# Mutating an antibody Fv against a mycobacterial membrane protein

The target is an alanine and proline rich membrane protein from Mycobacteriaceae, or possibly one domain of it. The site is mostly helical, with a few loop residues.

Target sequence: MWTWWQARPPRYDEATQAAAADAACAAYTQVRAGVETNTHLAPPGGDSDVTGVLAVAANARVALTGGGQYLLDILDPATPPELAAPIRQFGTKLMQFGTAATAGAPDGDPGQQALKRDLDVLDATIDRLCH

Starting Fv: VH: QVQLVESGGGLVKPGGSLRLSCAASGFTFSDYYMNWVRQAPGKGLEWVGRIRNKANGYTTDHAAPVKGRFAISRDDSENTLYLQMNSLKTEDTAVYYCTTELGFGRLFNPNALYVWGQGTMVTVSS VL: DIQMTQSPSSLSASVGDRVTITCRAGQSILSLLNWYQQKPGKAPKLLIYAAGLLESGVPSRFSGSGSGTDFTLTISSLQREDFATYYCQQKLRHTSFGGGTKVEIK

All structures and binding outcomes here come from computation, not experiment. Binder residues carry H: (heavy chain) or L: (light chain), target residues have no prefix, and numbering is sequential along each chain.

Initially, H:F104, H:L107 and H:F108 of CDR-H3 lie against the helices, while H:R52 pairs with D127. The light chain touches T29, A33, L41 and H131. Each mutant is built on the baseline, the best design so far.

## L:L32Y

L:L32 in CDR-L1 only grazes A33 and E36. Scoring L:L32Y suggests much better binding to the target. The tyrosine packs against T29, R32 and A33 and hydrogen-bonds to the backbone of T29 and A33. Its ring probably spans a gap and delivers the hydroxyl to the helix. This mutant becomes the baseline.

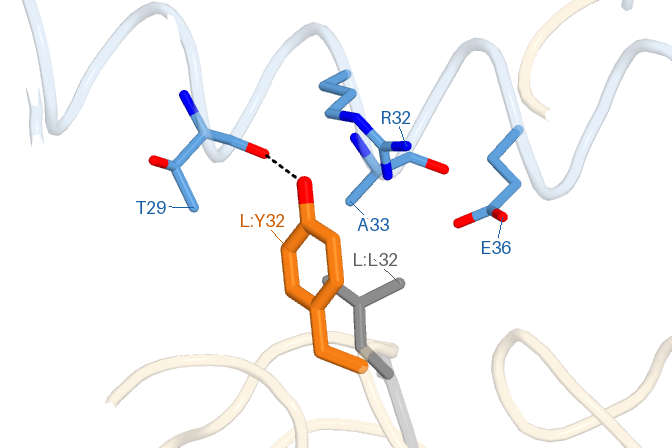
L:L32Y beside T29, R32, A33 and E36, with the old side chain gray, the new one orange and target residues blue. In every panel, a dashed line is a polar contact in that particular model; a bond that most other predictions lack is treated as absent in the text.

## H:G105F and H:P110R

In CDR-H3, H:G105 brushes D120 and H:P110 rests on H40. The predicted complex with both mutations is likely far looser than with the baseline. The phenylalanine meets K116, R117 and D120, and the arginine hydrogen-bonds to the L41 backbone, but the binder shifts and loses contacts with R128. Added bulk may displace it, though neither mutation can be blamed alone.

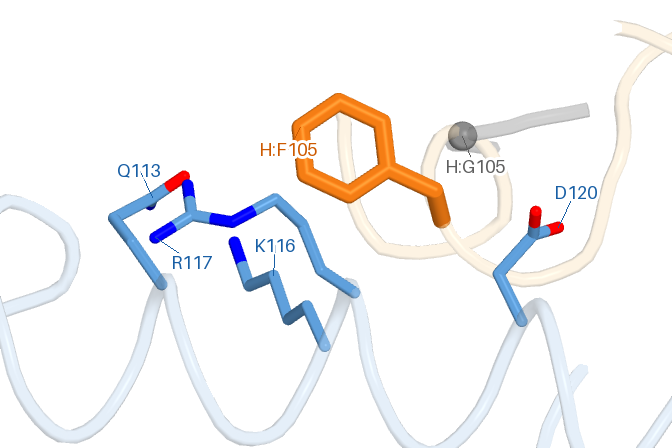
H:G105F near Q113, K116, R117 and D120, with the old binder overlaid on the new pose.

## H:R52S

H:R52 in CDR-H2 forms a salt bridge with D127 and leans on R128. The H:R52S variant is predicted to lose much of its affinity. It cannot be placed reliably on the target, so its contacts are unknown. Serine presumably lacks the reach and charge to hold this patch.

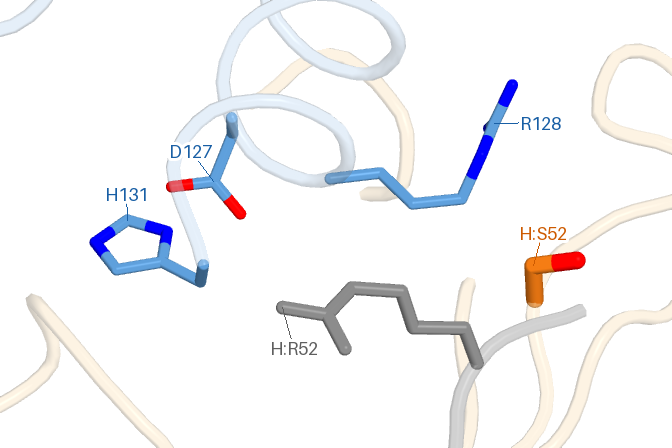
H:R52S with D127, R128 and H131.

## H:Y33R

H:Y33 in CDR-H1 makes only glancing contact with A124 and D127. Scoring H:Y33R suggests poorer binding. The arginine forms a salt bridge with D127, while H:N56 loses its hydrogen bond to R128. With H:R52 already serving D127, more positive charge may cost more than it adds.

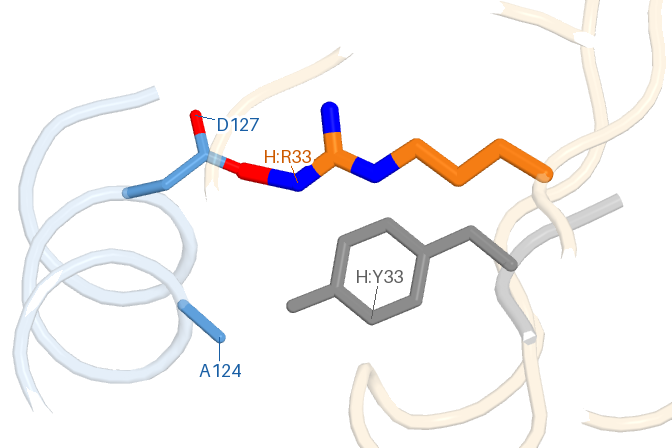
H:Y33R beside A124 and D127.

## L:Y32F and L:A50V

L:Y32 hydrogen-bonds to the T29 and A33 backbone, and L:A50 in CDR-L2 sits against E36. The modelled complex bearing both mutations is likely much looser than with the baseline. No dependable pose emerges. The missing hydroxyl, crowding by valine, or both could be responsible.

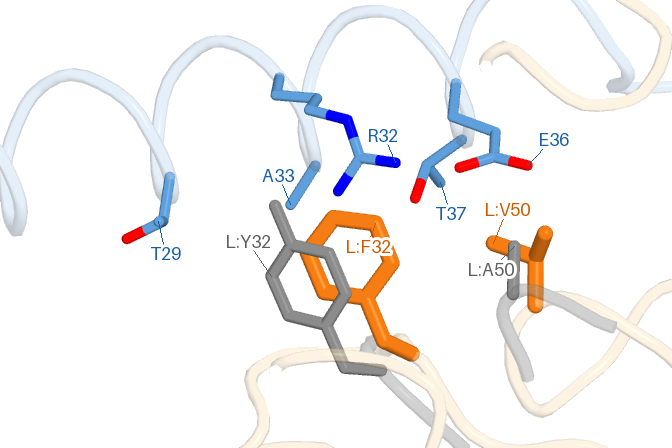
L:Y32F and L:A50V with T29, R32, A33, E36 and T37.

## L:Y32Q

Besides its hydrogen bonds, L:Y32 lays its ring across T29, R32 and A33. The L:Y32Q variant is expected to lose affinity. Glutamine still touches A33 and hydrogen-bonds to E36, but gives up the backbone bonds and the remaining packing. The new polar contact seems to compensate only partly.

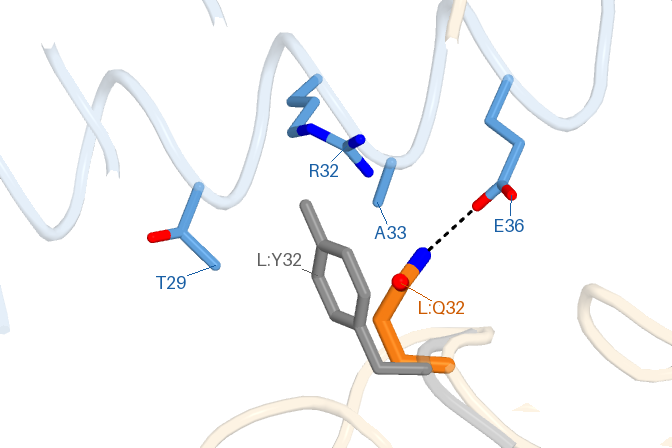
L:Y32Q beside T29, R32, A33 and E36.

## H:R52E

This mutation reverses the charge of H:R52, the partner of D127. Scoring H:R52E suggests poorer binding. Glutamate forms a salt bridge with R128 but sits near the negative D127, and H:N56 lets go of R128. The replacement bridge may explain why it fares less badly than serine.

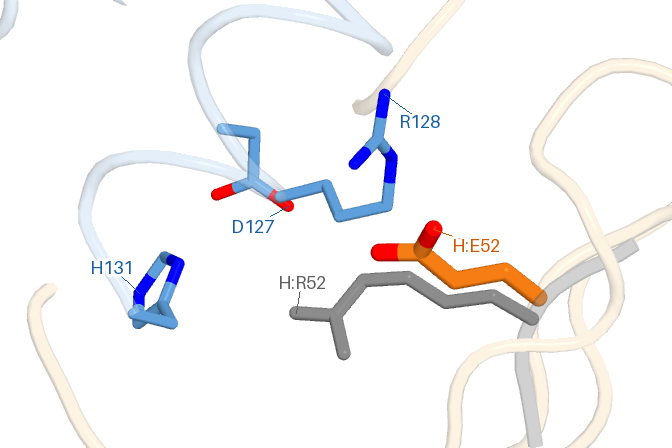
H:R52E with D127, R128 and H131.

## L:Y32E

An acid replaces L:Y32, which lies along T29, R32 and A33. The computed complex is likely far looser than with the baseline. The tyrosine's contacts vanish, the glutamate lies close to E36, and the binder moves. Charge repulsion plausibly makes this costlier than the neutral glutamine.

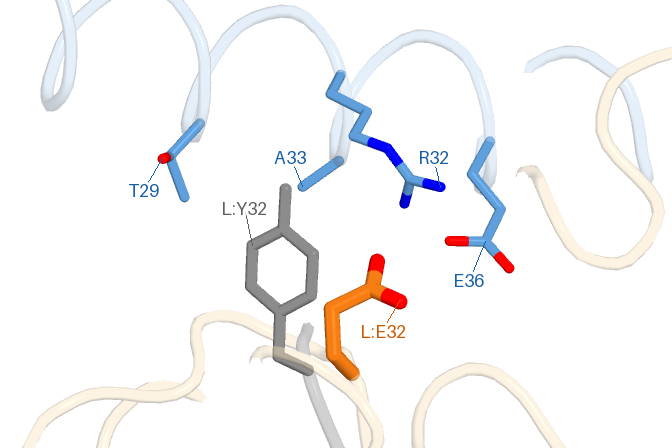
L:Y32E beside T29, R32, A33 and E36.

## H:L107H

H:L107 in CDR-H3 contacts R32, E36, F90 and D123, and its backbone hydrogen-bonds to H40 and D120. The H:L107H variant is predicted to lose affinity sharply. Histidine touches V35 and E36 and keeps the H40 bond, but leaves R32, F90, D120 and D123. A flat, polar ring probably fits this partly hydrophobic surface less well than leucine.

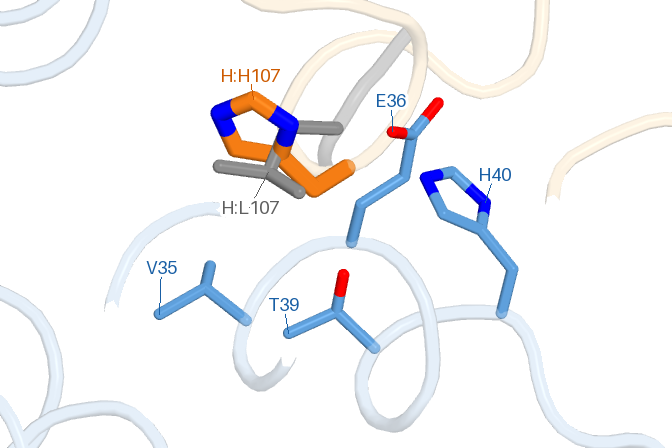
H:L107H near V35, E36, T39 and H40, with the old binder overlaid on the new pose.

## L:Y32F

This mutation removes only the hydroxyl through which L:Y32 bonds to the T29 and A33 backbone. Scoring L:Y32F suggests much poorer binding. The ring still covers T29, R32 and A33, which points to the hydrogen bonds as tyrosine's key contribution. This loss could also account for the earlier result with L:A50V.

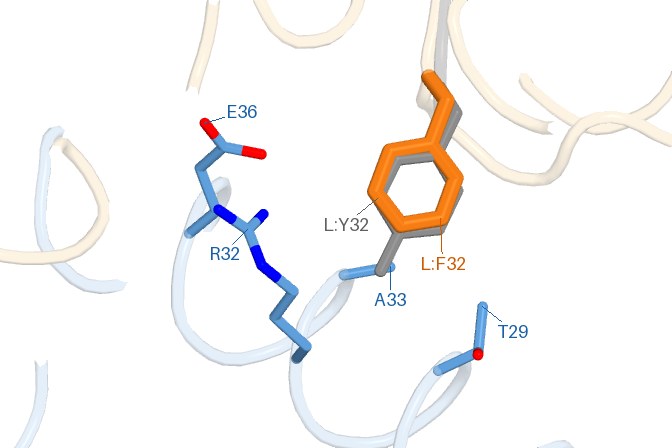
L:Y32F beside T29, R32, A33 and E36.

## H:L107D and L:Y32F

H:L107 nestles among R32, E36, F90 and D123, while L:Y32 bonds to the helix backbone. The predicted complex with both mutations is likely much looser than with the baseline. Aspartate gains a salt bridge with R32 but lies near the negative E36, and phenylalanine keeps only its packing against R32 and A33. Since L:Y32F is very damaging alone, the aspartate's share is unclear.

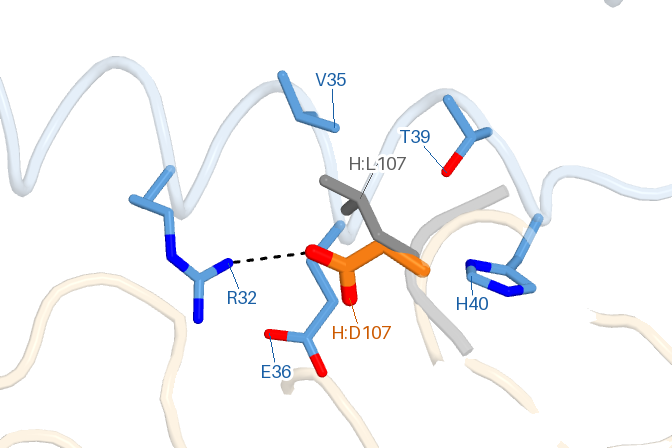
H:L107D near R32, V35, E36, T39 and H40, with the old binder overlaid on the new pose.

## H:F108L and L:L92Y

H:F108 in CDR-H3 contacts V35, L64, L94, K116, L119 and D120. L:L92 in CDR-L3 hydrogen-bonds to H131 through its backbone. The double variant is expected to gain affinity, and it becomes the baseline.

H:L108 settles against T39, F97 and K116, and L:Y92 against T29. Neighbouring contacts rearrange: backbone bonds to D120 are lost, and the H:R106 backbone gains one to H40. The smaller residue may let CDR-H3 reseat, or the tyrosine may add useful packing; their effects cannot be separated.

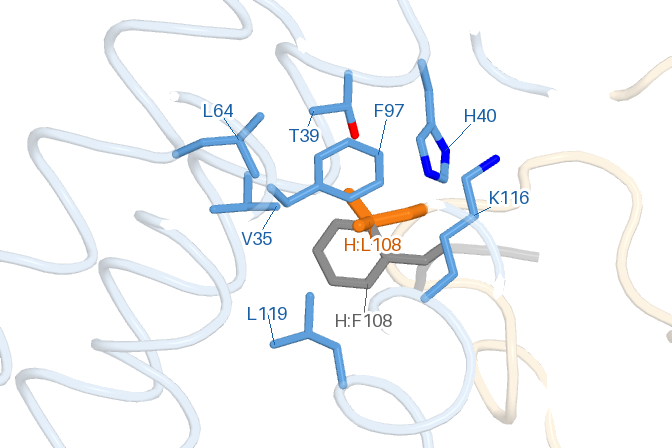
H:F108L with V35, T39, H40, L64, F97, K116 and L119.

## L:L30I

L:L30 in CDR-L1 rests against T29 and Q30. Scoring L:L30I suggests essentially unchanged binding. Isoleucine touches the same residues, so the branching of the side chain seems to matter little here. The baseline keeps leucine.

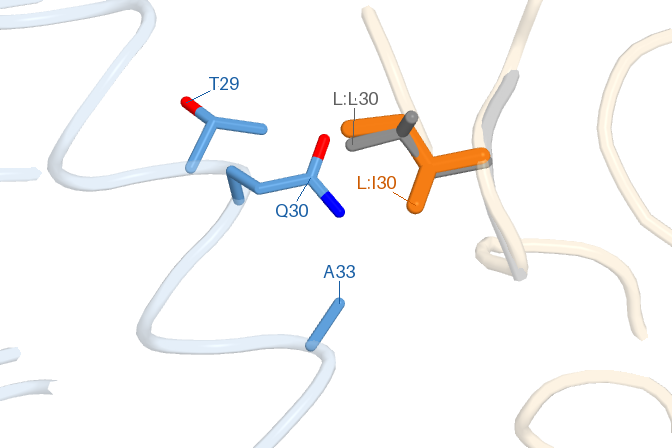
L:L30I beside T29, Q30 and A33.

## L:L53T

L:L53 in CDR-L2 lies against the loop residues H40 and L41. The modelled complex bearing L:L53T is likely far looser than with the baseline. Threonine merely skims T37, and the binder changes position. The shorter, more polar side chain probably cannot support the target loop.

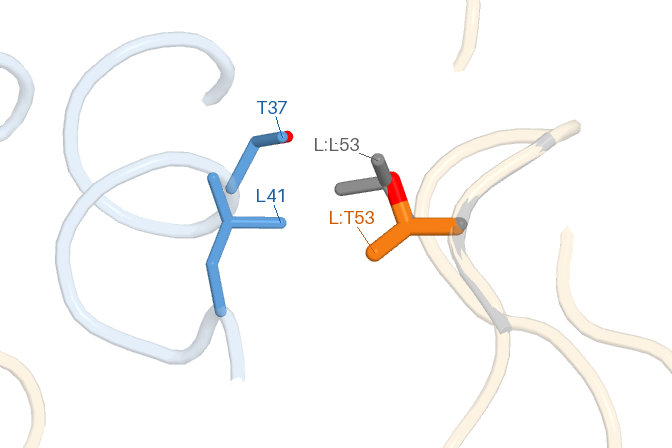
L:L53T near T37 and L41, with the old binder overlaid on the new pose.

## H:N56S and L:L53I

H:N56 in CDR-H2 hydrogen-bonds to R128, and L:L53 contacts H40 and L41. This variant is predicted to suffer a large loss of affinity. Serine scarcely reaches D120, V121 and A124, while isoleucine touches T37 and L41 but not H40. Either the lost hydrogen bond or the altered packing could be the cause.

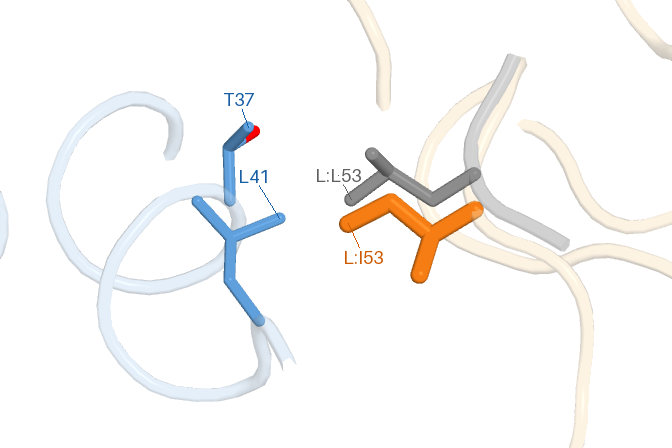
L:L53I near T37 and L41, with the old binder overlaid on the new pose.

## H:R106E

H:R106 in CDR-H3 engages H40 through a backbone hydrogen bond. Scoring H:R106E suggests better binding, and the mutation joins the baseline. Glutamate has no consistent target contact. Elsewhere, H:Y33 and H:N53 gain hydrogen bonds to D120 as contacts with R128 are lost. A similar exchange accompanies the unfavorable L:L53T, so the contacts do not explain the gain.

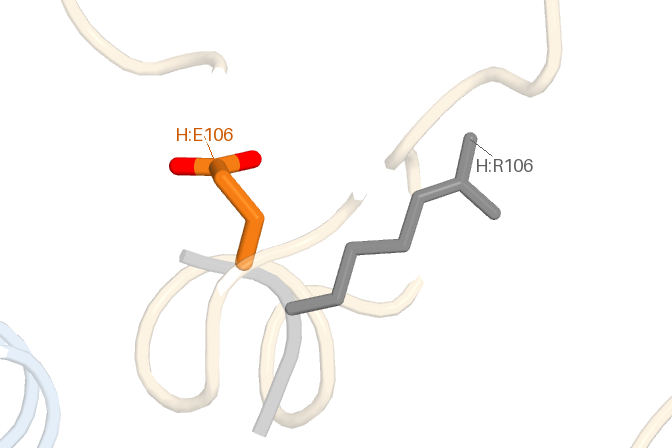
H:R106E, with no target residue near enough to draw.

## H:G105N

H:G105 in CDR-H3 lightly touches K116 and D120. The computed complex bearing H:G105N is likely little different from the baseline. Asparagine packs against both residues, and the H:F104 backbone gains a hydrogen bond to D120. These gains may be offset by the loss of glycine's conformational freedom. The baseline keeps glycine.

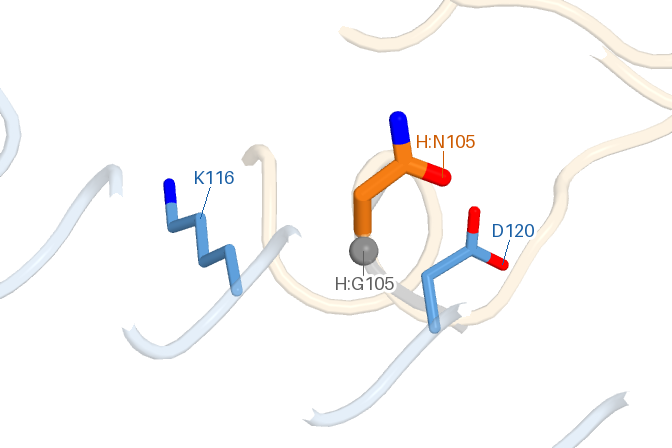
H:G105N beside K116 and D120.

## The design with L:L32Y, H:F108L, L:L92Y and H:R106E

The best design carries these four mutations. It is predicted to bind far better than the starting Fv, and its interface is modelled with confidence.

Final Fv: VH: QVQLVESGGGLVKPGGSLRLSCAASGFTFSDYYMNWVRQAPGKGLEWVGRIRNKANGYTTDHAAPVKGRFAISRDDSENTLYLQMNSLKTEDTAVYYCTTELGFGELLNPNALYVWGQGTMVTVSS VL: DIQMTQSPSSLSASVGDRVTITCRAGQSILSYLNWYQQKPGKAPKLLIYAAGLLESGVPSRFSGSGSGTDFTLTISSLQREDFATYYCQQKYRHTSFGGGTKVEIK

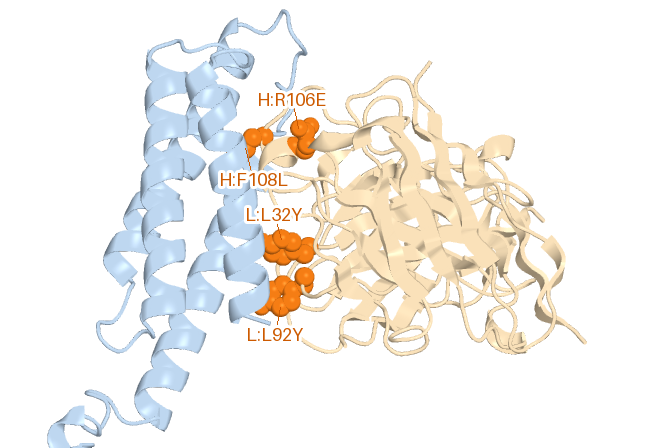
The whole final complex, with the target pale blue, the binder pale orange and the mutated side chains as orange spheres.

## What the predictions favor

The clearest preference is tyrosine at L:32, with its ring against the helix and its hydroxyl bonded to the T29 and A33 backbone. The predictions also favor arginine at H:52 opposite D127, and leucine at L:53 beside H40.

CDR-H3 supplies hydrophobic side chains. In the final model, H:F104 reaches V35, F90, L94 and L119, H:L107 lies on E36 and H40, and H:L108 meets F97 and K116. Leucine at H:108 is supported only in combination with L:Y92. The polar H:Y33, H:N53 and H:N56 hydrogen-bond to D120, and glutamate is favored over arginine at H:106 for reasons that remain unclear. L:30 tolerates isoleucine, and H:105 tolerates asparagine.

The predictions argue against removing the L:Y32 hydroxyl, shortening H:R52 or L:L53, putting histidine at H:107, and placing acids beside E36 or D127. A new salt bridge is not enough in itself: the mutants that form one at H:33, H:52 or H:107 all give up other contacts and are predicted to bind more weakly.